Refining a minibinder against Bruchini phytanoyl-CoA dioxygenase

The starting design is a 65-residue minibinder that lays a strand between two helices on phytanoyl-CoA dioxygenase from Bruchini. All structures and outcomes here are computed predictions, and none comes from an experiment.

Target sequence: MLINKPPDSDPDFSLHPLHQDLQYFPFRPANRIAASWTAMERVDQSNGCLYVVPGSHLDGILYKHEIFLLKTSKHTLYDGVQGKEHLEKVHVVMEKGDTVFFHPLLLHGSGPNSTKGFRKAISCHYADTNCYFIDVRGTDQEDLMKRIEELSVKLSAPLHYVDIWKAKSRLVRGPPGNFQKLDSHL

Starting design: EEISFEEALRIAEKAADDLIKMTGADPDEPNFVVFVQIIDGDDEFDFPEQLLLDALEEMKEREES

This is the structural model for those sequences.
Amino acid sequence: MLINKPPDSDPDFSLHPLHQDLQYFPFRPANRIAASWTAMERVDQSNGCLYVVPGSHLDGILYKHEIFLLKTSKHTLYDGVQGKEHLEKVHVVMEKGDTVFFHPLLLHGSGPNSTKGFRKAISCHYADTNCYFIDVRGTDQEDLMKRIEELSVKLSAPLHYVDIWKAKSRLVRGPPGNFQKLDSHL
Amino acid sequence: EEISFEEALRIAEKAADDLIKMTGADPDEPNFVVFVQIIDGDDEFDFPEQLLLDALEEMKEREES
């Protein structure tokens, strides 16, 4: 994923709220999923580097995420965890080409970009081919699934949430697994 | 200057190799898929909605090839 972070004109804007990437995934187990984030230029607090809550993945809890509307953005809705503002955060300063790896339950986000330039990065997620899909109906992940499936209907291209992730997956190593099965039943 | 999707994939594969080394996994054992997300960090894009748009575009390309 190439990420450009535009300059901020409002000091209260452009926080990527504290979140856990697992919120987006309808597949498990979490310990067979990993993220990488590669800086395509030097990043630090001035241009919106990542911040993490060290060890926050260890309790194994996917917290409830809520939708935030940022005051300075017309259409930017972020899913974020509330009530964790007191946790100690560590900024991840990186040189061009540095890569950080993190667990899908790690609480993290990014700060504002106070520079005139865009911050660029590549974001990846890796999943064991034998990760299994779950039904997120009746869980805290349901609202995100519904928002995305409803958008697909509005675009006249209705899709089940699981099929979106199957379509996005790229088999890198090993024999085909659950992401490559054409049957969309869980 | 600009990063092509092909370059992003090479970065993704290198990072996967580094992850295998860091974890001590046998390089012949891990079987995985990757999700490479090239989201321009423009504040106009919501990640989940962009995921759907990218998936639809990729499905169209597969059908046309």

The binder's strand, around F32 to Q37, pairs through its backbone with the target's S123 to A127 and R170 to R173. Its first helix covers target F101, I122 and Y126, while its second lies along target I148, L151, I164 and K168.

Each candidate is built on and compared with the current lead, initially the starting design. Mutated residues are always the binder's, and the partners they touch are the target's.

Q: What does L19F+Q37R do? L19 rests on F101, and Q37 touches M1 while pairing with the backbone of S123.

A: The calculation disfavors it. F19 adds contact with A34, and R37 keeps the pairing but leaves M1. Either larger side chain may fit less comfortably.

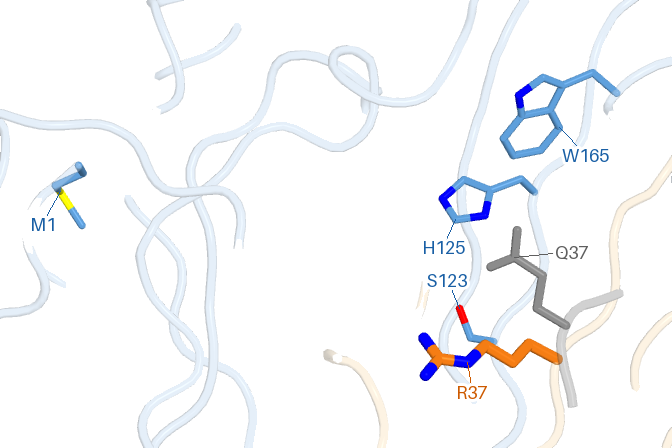
Q37R near target M1, S123, H125 and W165, with the old side chain gray, the new one orange and target residues blue. Throughout, dashed lines are the polar contacts of just the one model drawn; only those that persist from model to model count as bonds in the text.

Q: How does V36Q+D43Q+E58Y fare? V36 sits against C124, D43 grazes T76, and E58 skims A167, K168 and R170.

A: It is strongly disfavored. Q36 trades C124 for hydrogen bonds to M1 and K168, Q43 stays peripheral, and Y58 meets A167. Binder I3 and A8 lose target I122. A polar group in a nonpolar strand site is a plausible cause.

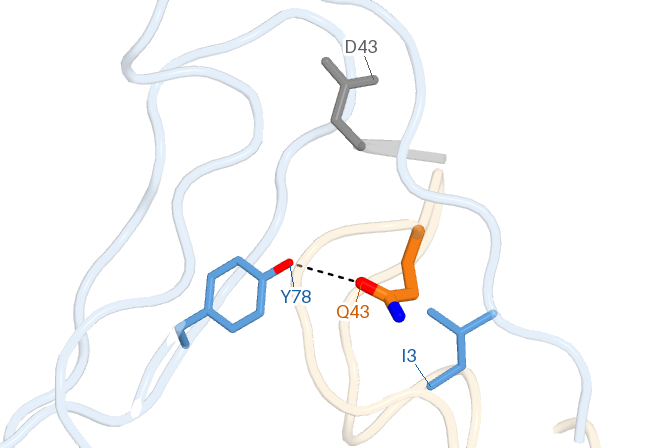
D43Q near target I3 and Y78, with the old binder laid onto the new pose.

Q: And I38V+E49N? I38 has no lasting partner, while E49 forms a salt bridge with R147 and touches L151.

A: This pair is disfavored. V38 only brushes A121, and N49 keeps L151 without the bridge. The short, neutral asparagine may offer nothing in exchange, though the smaller valine could also matter.

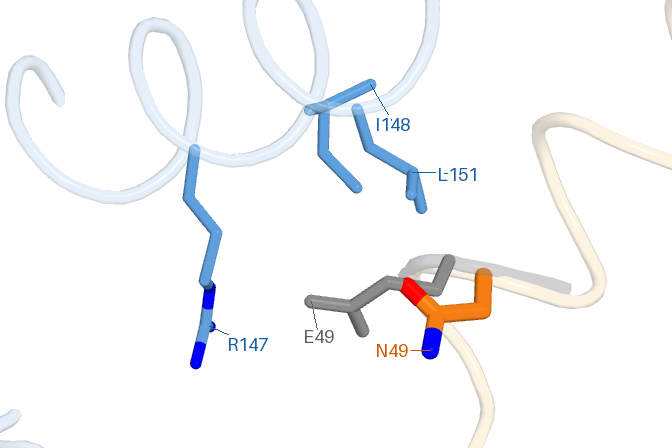
E49N beside target R147, I148 and L151.

Q: What happens with I3T+V34K? I3 leans on M40 and I122. V34 contacts Y126 and V172 and pairs with the backbone of R170.

A: The calculation disfavors it heavily and cannot place the binder reliably. Both mutations make hydrophobic contacts more polar, and burying lysine's charge is probably especially costly.

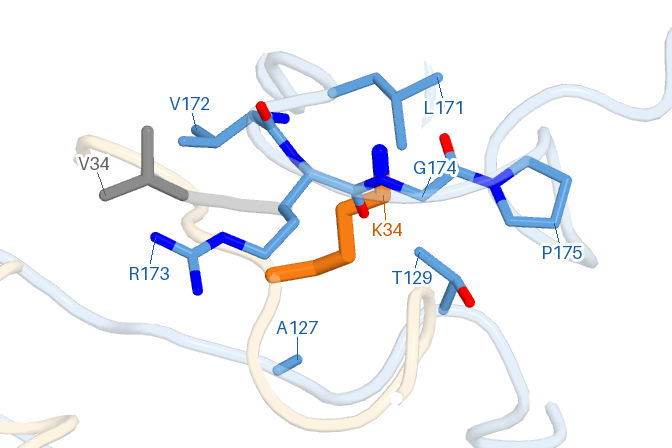
V34K laid onto the earlier pose, near target A127, T129, L171 and V172.

Q: What about D42T+E49W? D42 holds no consistent contact, and E49 again starts beside R147 and L151.

A: The calculation is indifferent, so the lead stays. T42 grazes N4, while W49 spreads over L77, R147, I148 and L151 and hydrogen bonds to L77's backbone. The salt bridge seems replaceable, perhaps when enough packing makes up for it.

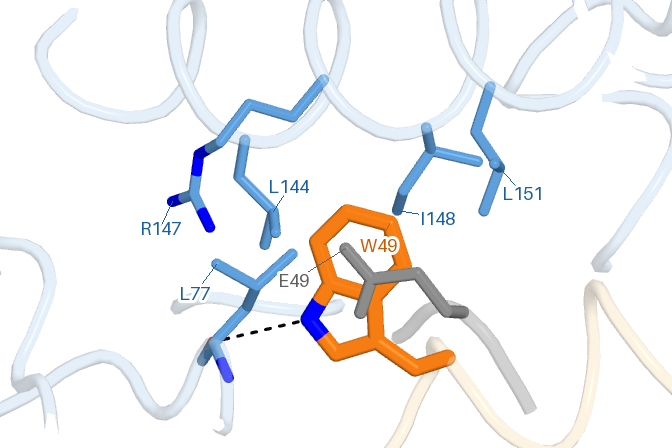
E49W among target L77, L144, R147, I148 and L151.

Q: How does E1K+F35A compare? E1 skims K120. F35 pairs with H125's backbone and fills a pocket lined by F27, H125, W165, K168, S169 and F179.

A: It is disfavored. The binder shifts, K1 makes a backbone hydrogen bond to K120, and A35 retains only glancing contacts. Removing the ring probably leaves the pocket empty.

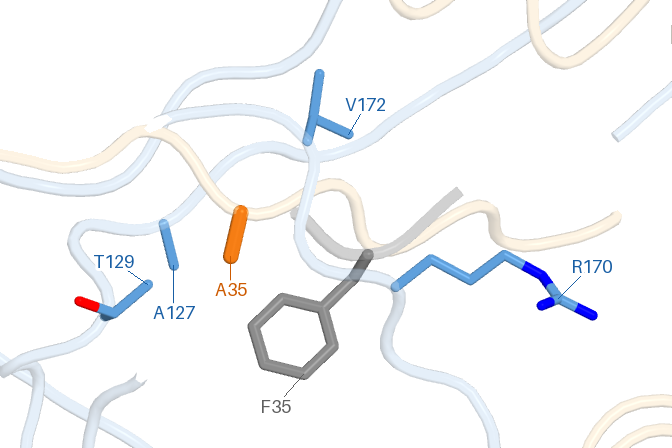
F35A near target A127, T129, R170 and V172, with the old binder laid onto the new pose.

Q: What comes of A12S+A15L+F45S? A12 has a backbone hydrogen bond to Y126, A15 touches F101, and F45 has no regular partner.

A: It is neither favored nor disfavored, and is not kept. S12 preserves the bond, L15 extends to T99, and S45 meets Y78. Losses elsewhere, including binder I11's contact with target T38, may offset these gains.

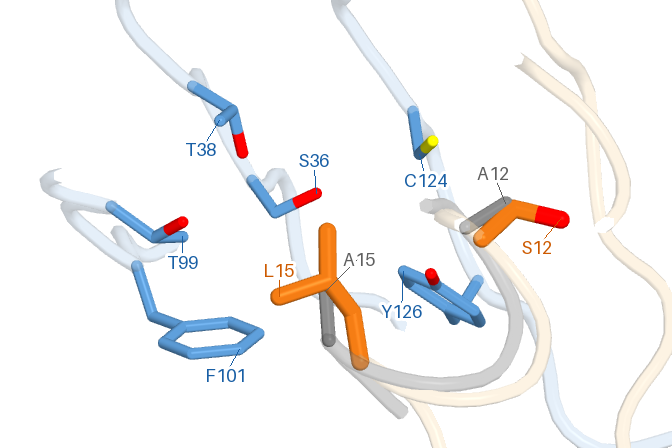
A15L and A12S near target T99, F101, C124 and Y126.

Q: Where does P27Y+F35I+L52S land? P27 makes a backbone hydrogen bond to R173, F35 occupies its pocket, and L52 nestles against L151, S152 and I164.

A: It is sharply disfavored, with no dependable binding arrangement predicted. Losing both the ring and a hydrophobic helix contact may be too much, and replacing proline could also alter the loop.

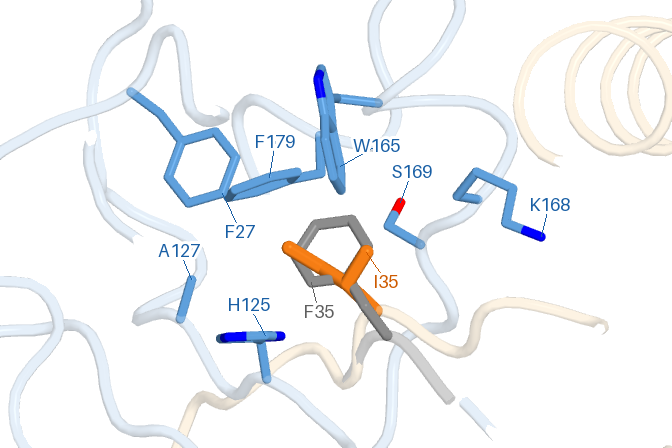
F35I among target F27, H125, W165, K168 and F179.

Q: What does D46S+L51I bring? D46 touches L77 and hydrogen bonds to its backbone, while L51 lies against I164, W165 and K168.

A: The calculation favors it, and it becomes the current lead. S46 lets go of L77. I51 gives up I164 but adds Y24 and I148, so its branched shape may suit this hydrophobic patch better. The pair's effects cannot be separated.

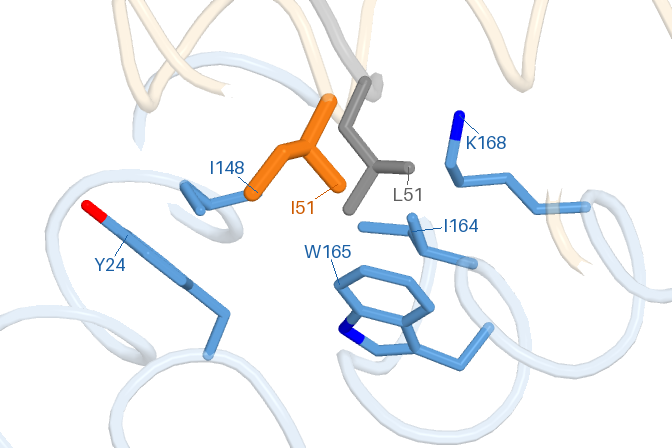
L51I among target Y24, I148, I164, W165 and K168.

Q: How about L9Q+M59V? L9 now only brushes R170, and M59 reaches L159 and A167.

A: The pair is disfavored. Neither new residue holds a partner. Valine is probably too short to span the gap that methionine crosses.

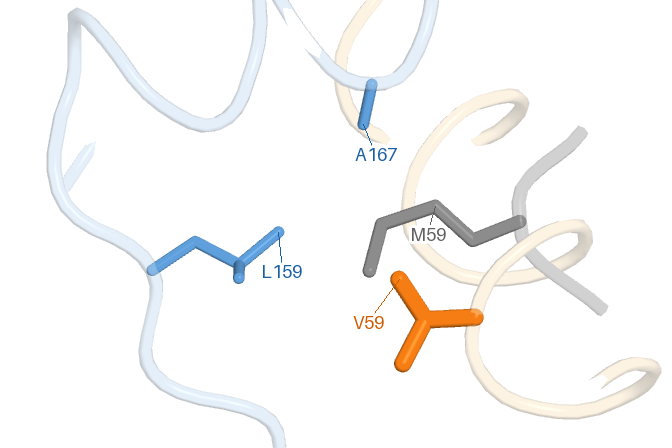
M59V near target L159 and A167.

Q: What follows from F35Q+A55Y+L56M? F35 sits in its pocket, A55 touches I164 and K168, and L56 meets A157.

A: This candidate is disfavored by a wide margin. Y55 reaches L159 and A167, and M56 adds L155. Q35 keeps its backbone pairing, W165 and S169, but loses aromatic partners such as F27 and F179. A polar amide probably substitutes poorly for the ring.

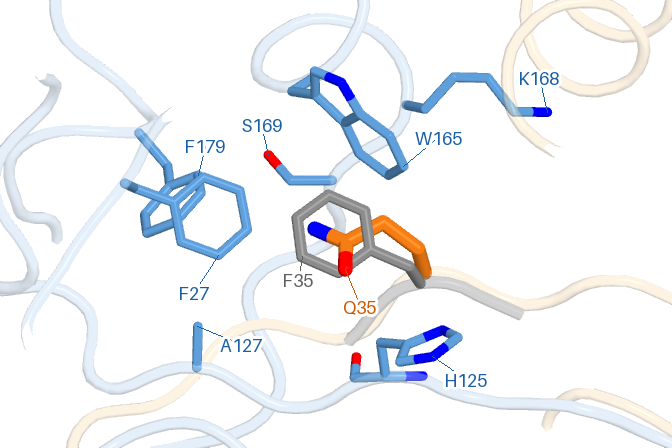
F35Q among target F27, H125, W165, S169 and F179.

Q: And D42W+I51G+A55I? D42 now has a backbone hydrogen bond to R119, I51 contacts Y24, I148, W165 and K168, and A55 lies by I164 and K168.

A: The calculation disfavors it. W42 finds F13 and F118, and I55 touches L159, I164 and A167, but G51 merely grazes K168. Glycine likely leaves a cavity and loosens the helix, outweighing the added contacts.

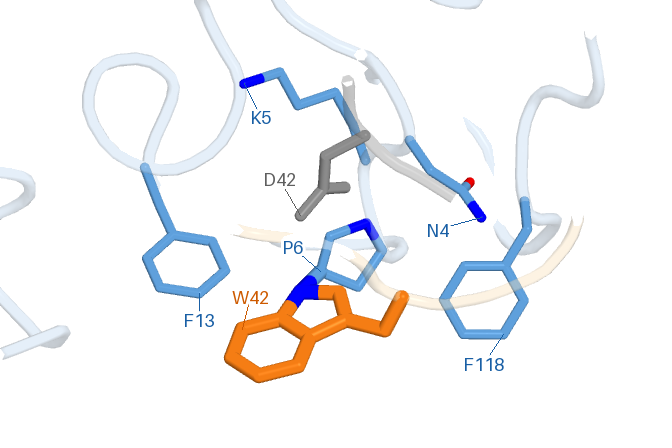
D42W near target N4, F13 and F118, with the old binder laid onto the new pose.

Q: How does A15L+N31R+E44K do? A15 touches F101. N31 pairs with T129's backbone and contacts G174. E44 hydrogen bonds to H108 but sits near the similarly charged D21.

A: It is favored and takes over as the current lead. L15 again adds T99, R31 forms a salt bridge with D128, and K44 has no fixed partner. Since A15L earlier appeared in a neutral candidate, the new bridge and relief from repulsion are likelier explanations, though neither is isolated.

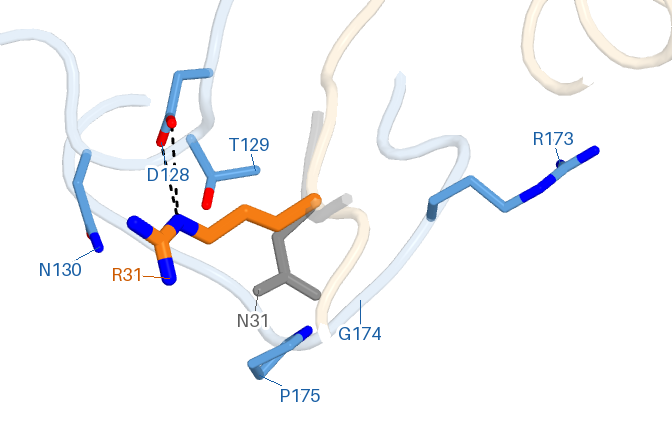
N31R beside target D128, T129, N130 and G174.

Q: What is the effect of G41S+E58Q? G41 skims F118 and R119, and E58 now forms a salt bridge with K168.

A: The calculation sees little difference, and the lead stands. S41 hydrogen bonds to N113 and R119, while Q58 loses the bridge. The two may cancel, or both may matter little.

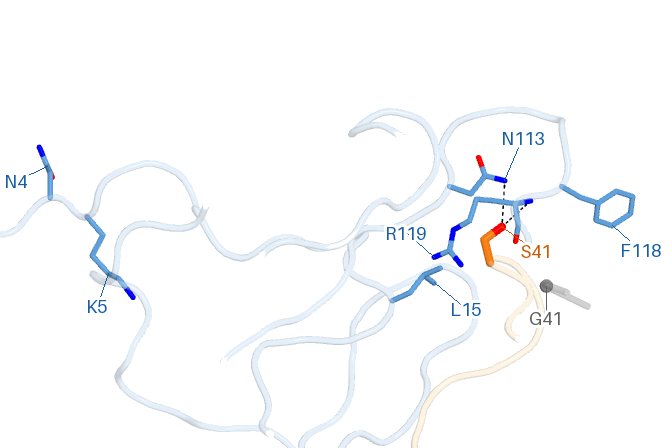
G41S near target N113, F118 and R119.

Q: What about M22I+F47M? M22 rests on F101, and F47 on Y24.

A: Favored by the calculation, this becomes the current lead. Both residues keep their partners, so the direct contacts do not explain the gain. A subtle reseating may help, as binder D43 gains a hydrogen bond to target Y78 and binder E58 a backbone one to target R170.

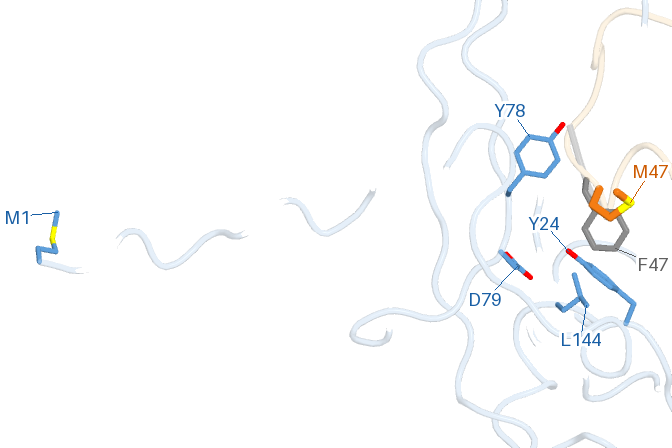
F47M near target M1, Y24, Y78 and L144.

Q: How does M59K+R62K turn out? M59 touches A167. R62 hydrogen bonds to S169's backbone and lies against R170 despite their like charges.

A: It is disfavored. Both lysines lose hold of the target, and binder I51 parts from target Y24 and I148. As with valine at 59, losing methionine's nonpolar reach may loosen this helix.

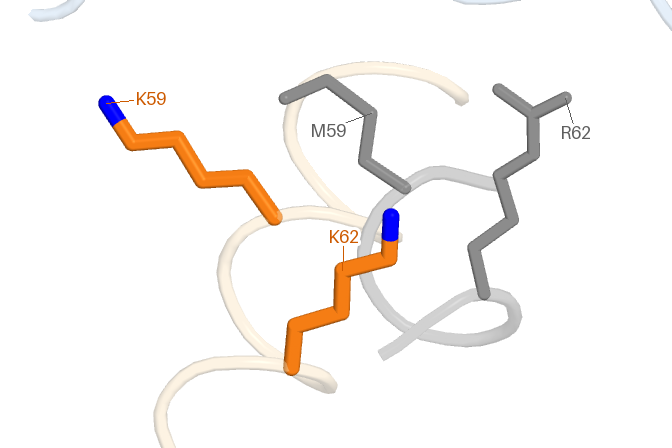
R62K and M59K, with the old binder laid onto the new pose and no target residue close enough to draw.

Q: What does V36I+E58Q do? V36 lies on C124, and E58 has its K168 salt bridge and a backbone hydrogen bond to R170.

A: The calculation rates it about level, so it is not adopted. I36 keeps C124, and Q58 hydrogen bonds to R170 and K168's backbone. Position 36 seems to accept another nonpolar branched residue, and the charge at 58 again looks dispensable.

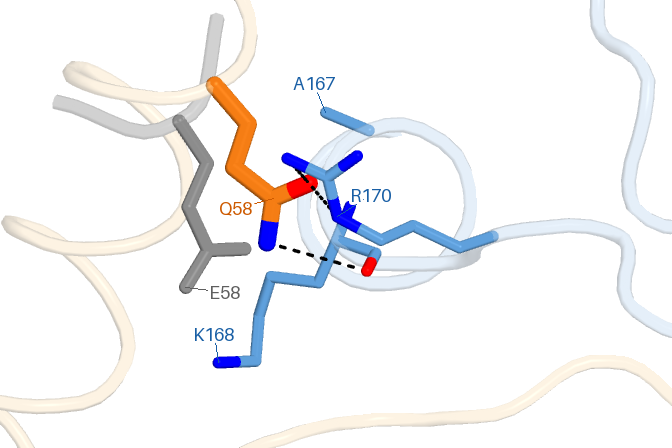
E58Q beside target A167, K168 and R170.

The best design overall carries A15L+M22I+N31R+E44K+D46S+F47M+L51I. The calculation favors it strongly over the start and models its interface with confidence.

Final design: EEISFEEALRIAEKLADDLIKITGADPDEPRFVVFVQIIDGDDKFSMPEQILLDALEEMKEREES

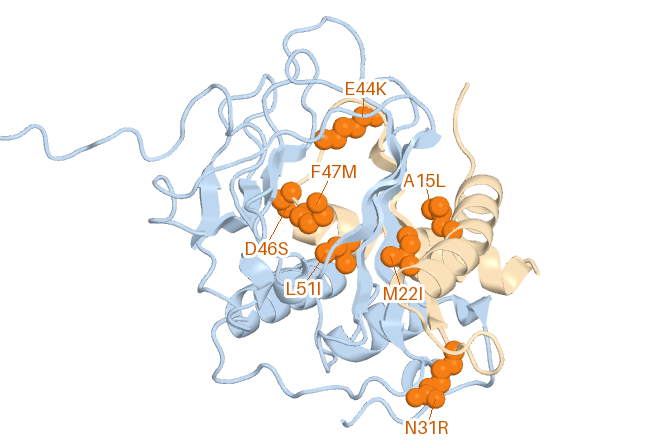
The whole final complex, with the target pale blue, the binder pale orange and side chains that differ from the start as orange spheres.

The predictions favor a binder whose strand pairs with target A121 to A127 and R170 to R173 and presents hydrophobic side chains: valine at 33 and 34, valine or isoleucine at 36, and phenylalanine at 35. Every candidate replacing that ring is disfavored, although each also carries other mutations.

On the helices, the favored designs put nonpolar residues at binder 15, 19 and 22 over target F101. They have isoleucine at 51 against target Y24, I148 and W165, leucine at 52 against target L151 and I164, and methionine at 59 reaching target A167. At the edges, they pair arginine at binder 31 with target D128 and keep negative charge at binder 44 away from target D21.

The predictions argue against polar or charged side chains at binder 34 to 36, stripping the side chain from 51, and valine or lysine at 59. Extra peripheral contacts do not appear to compensate for a weakened hydrophobic center.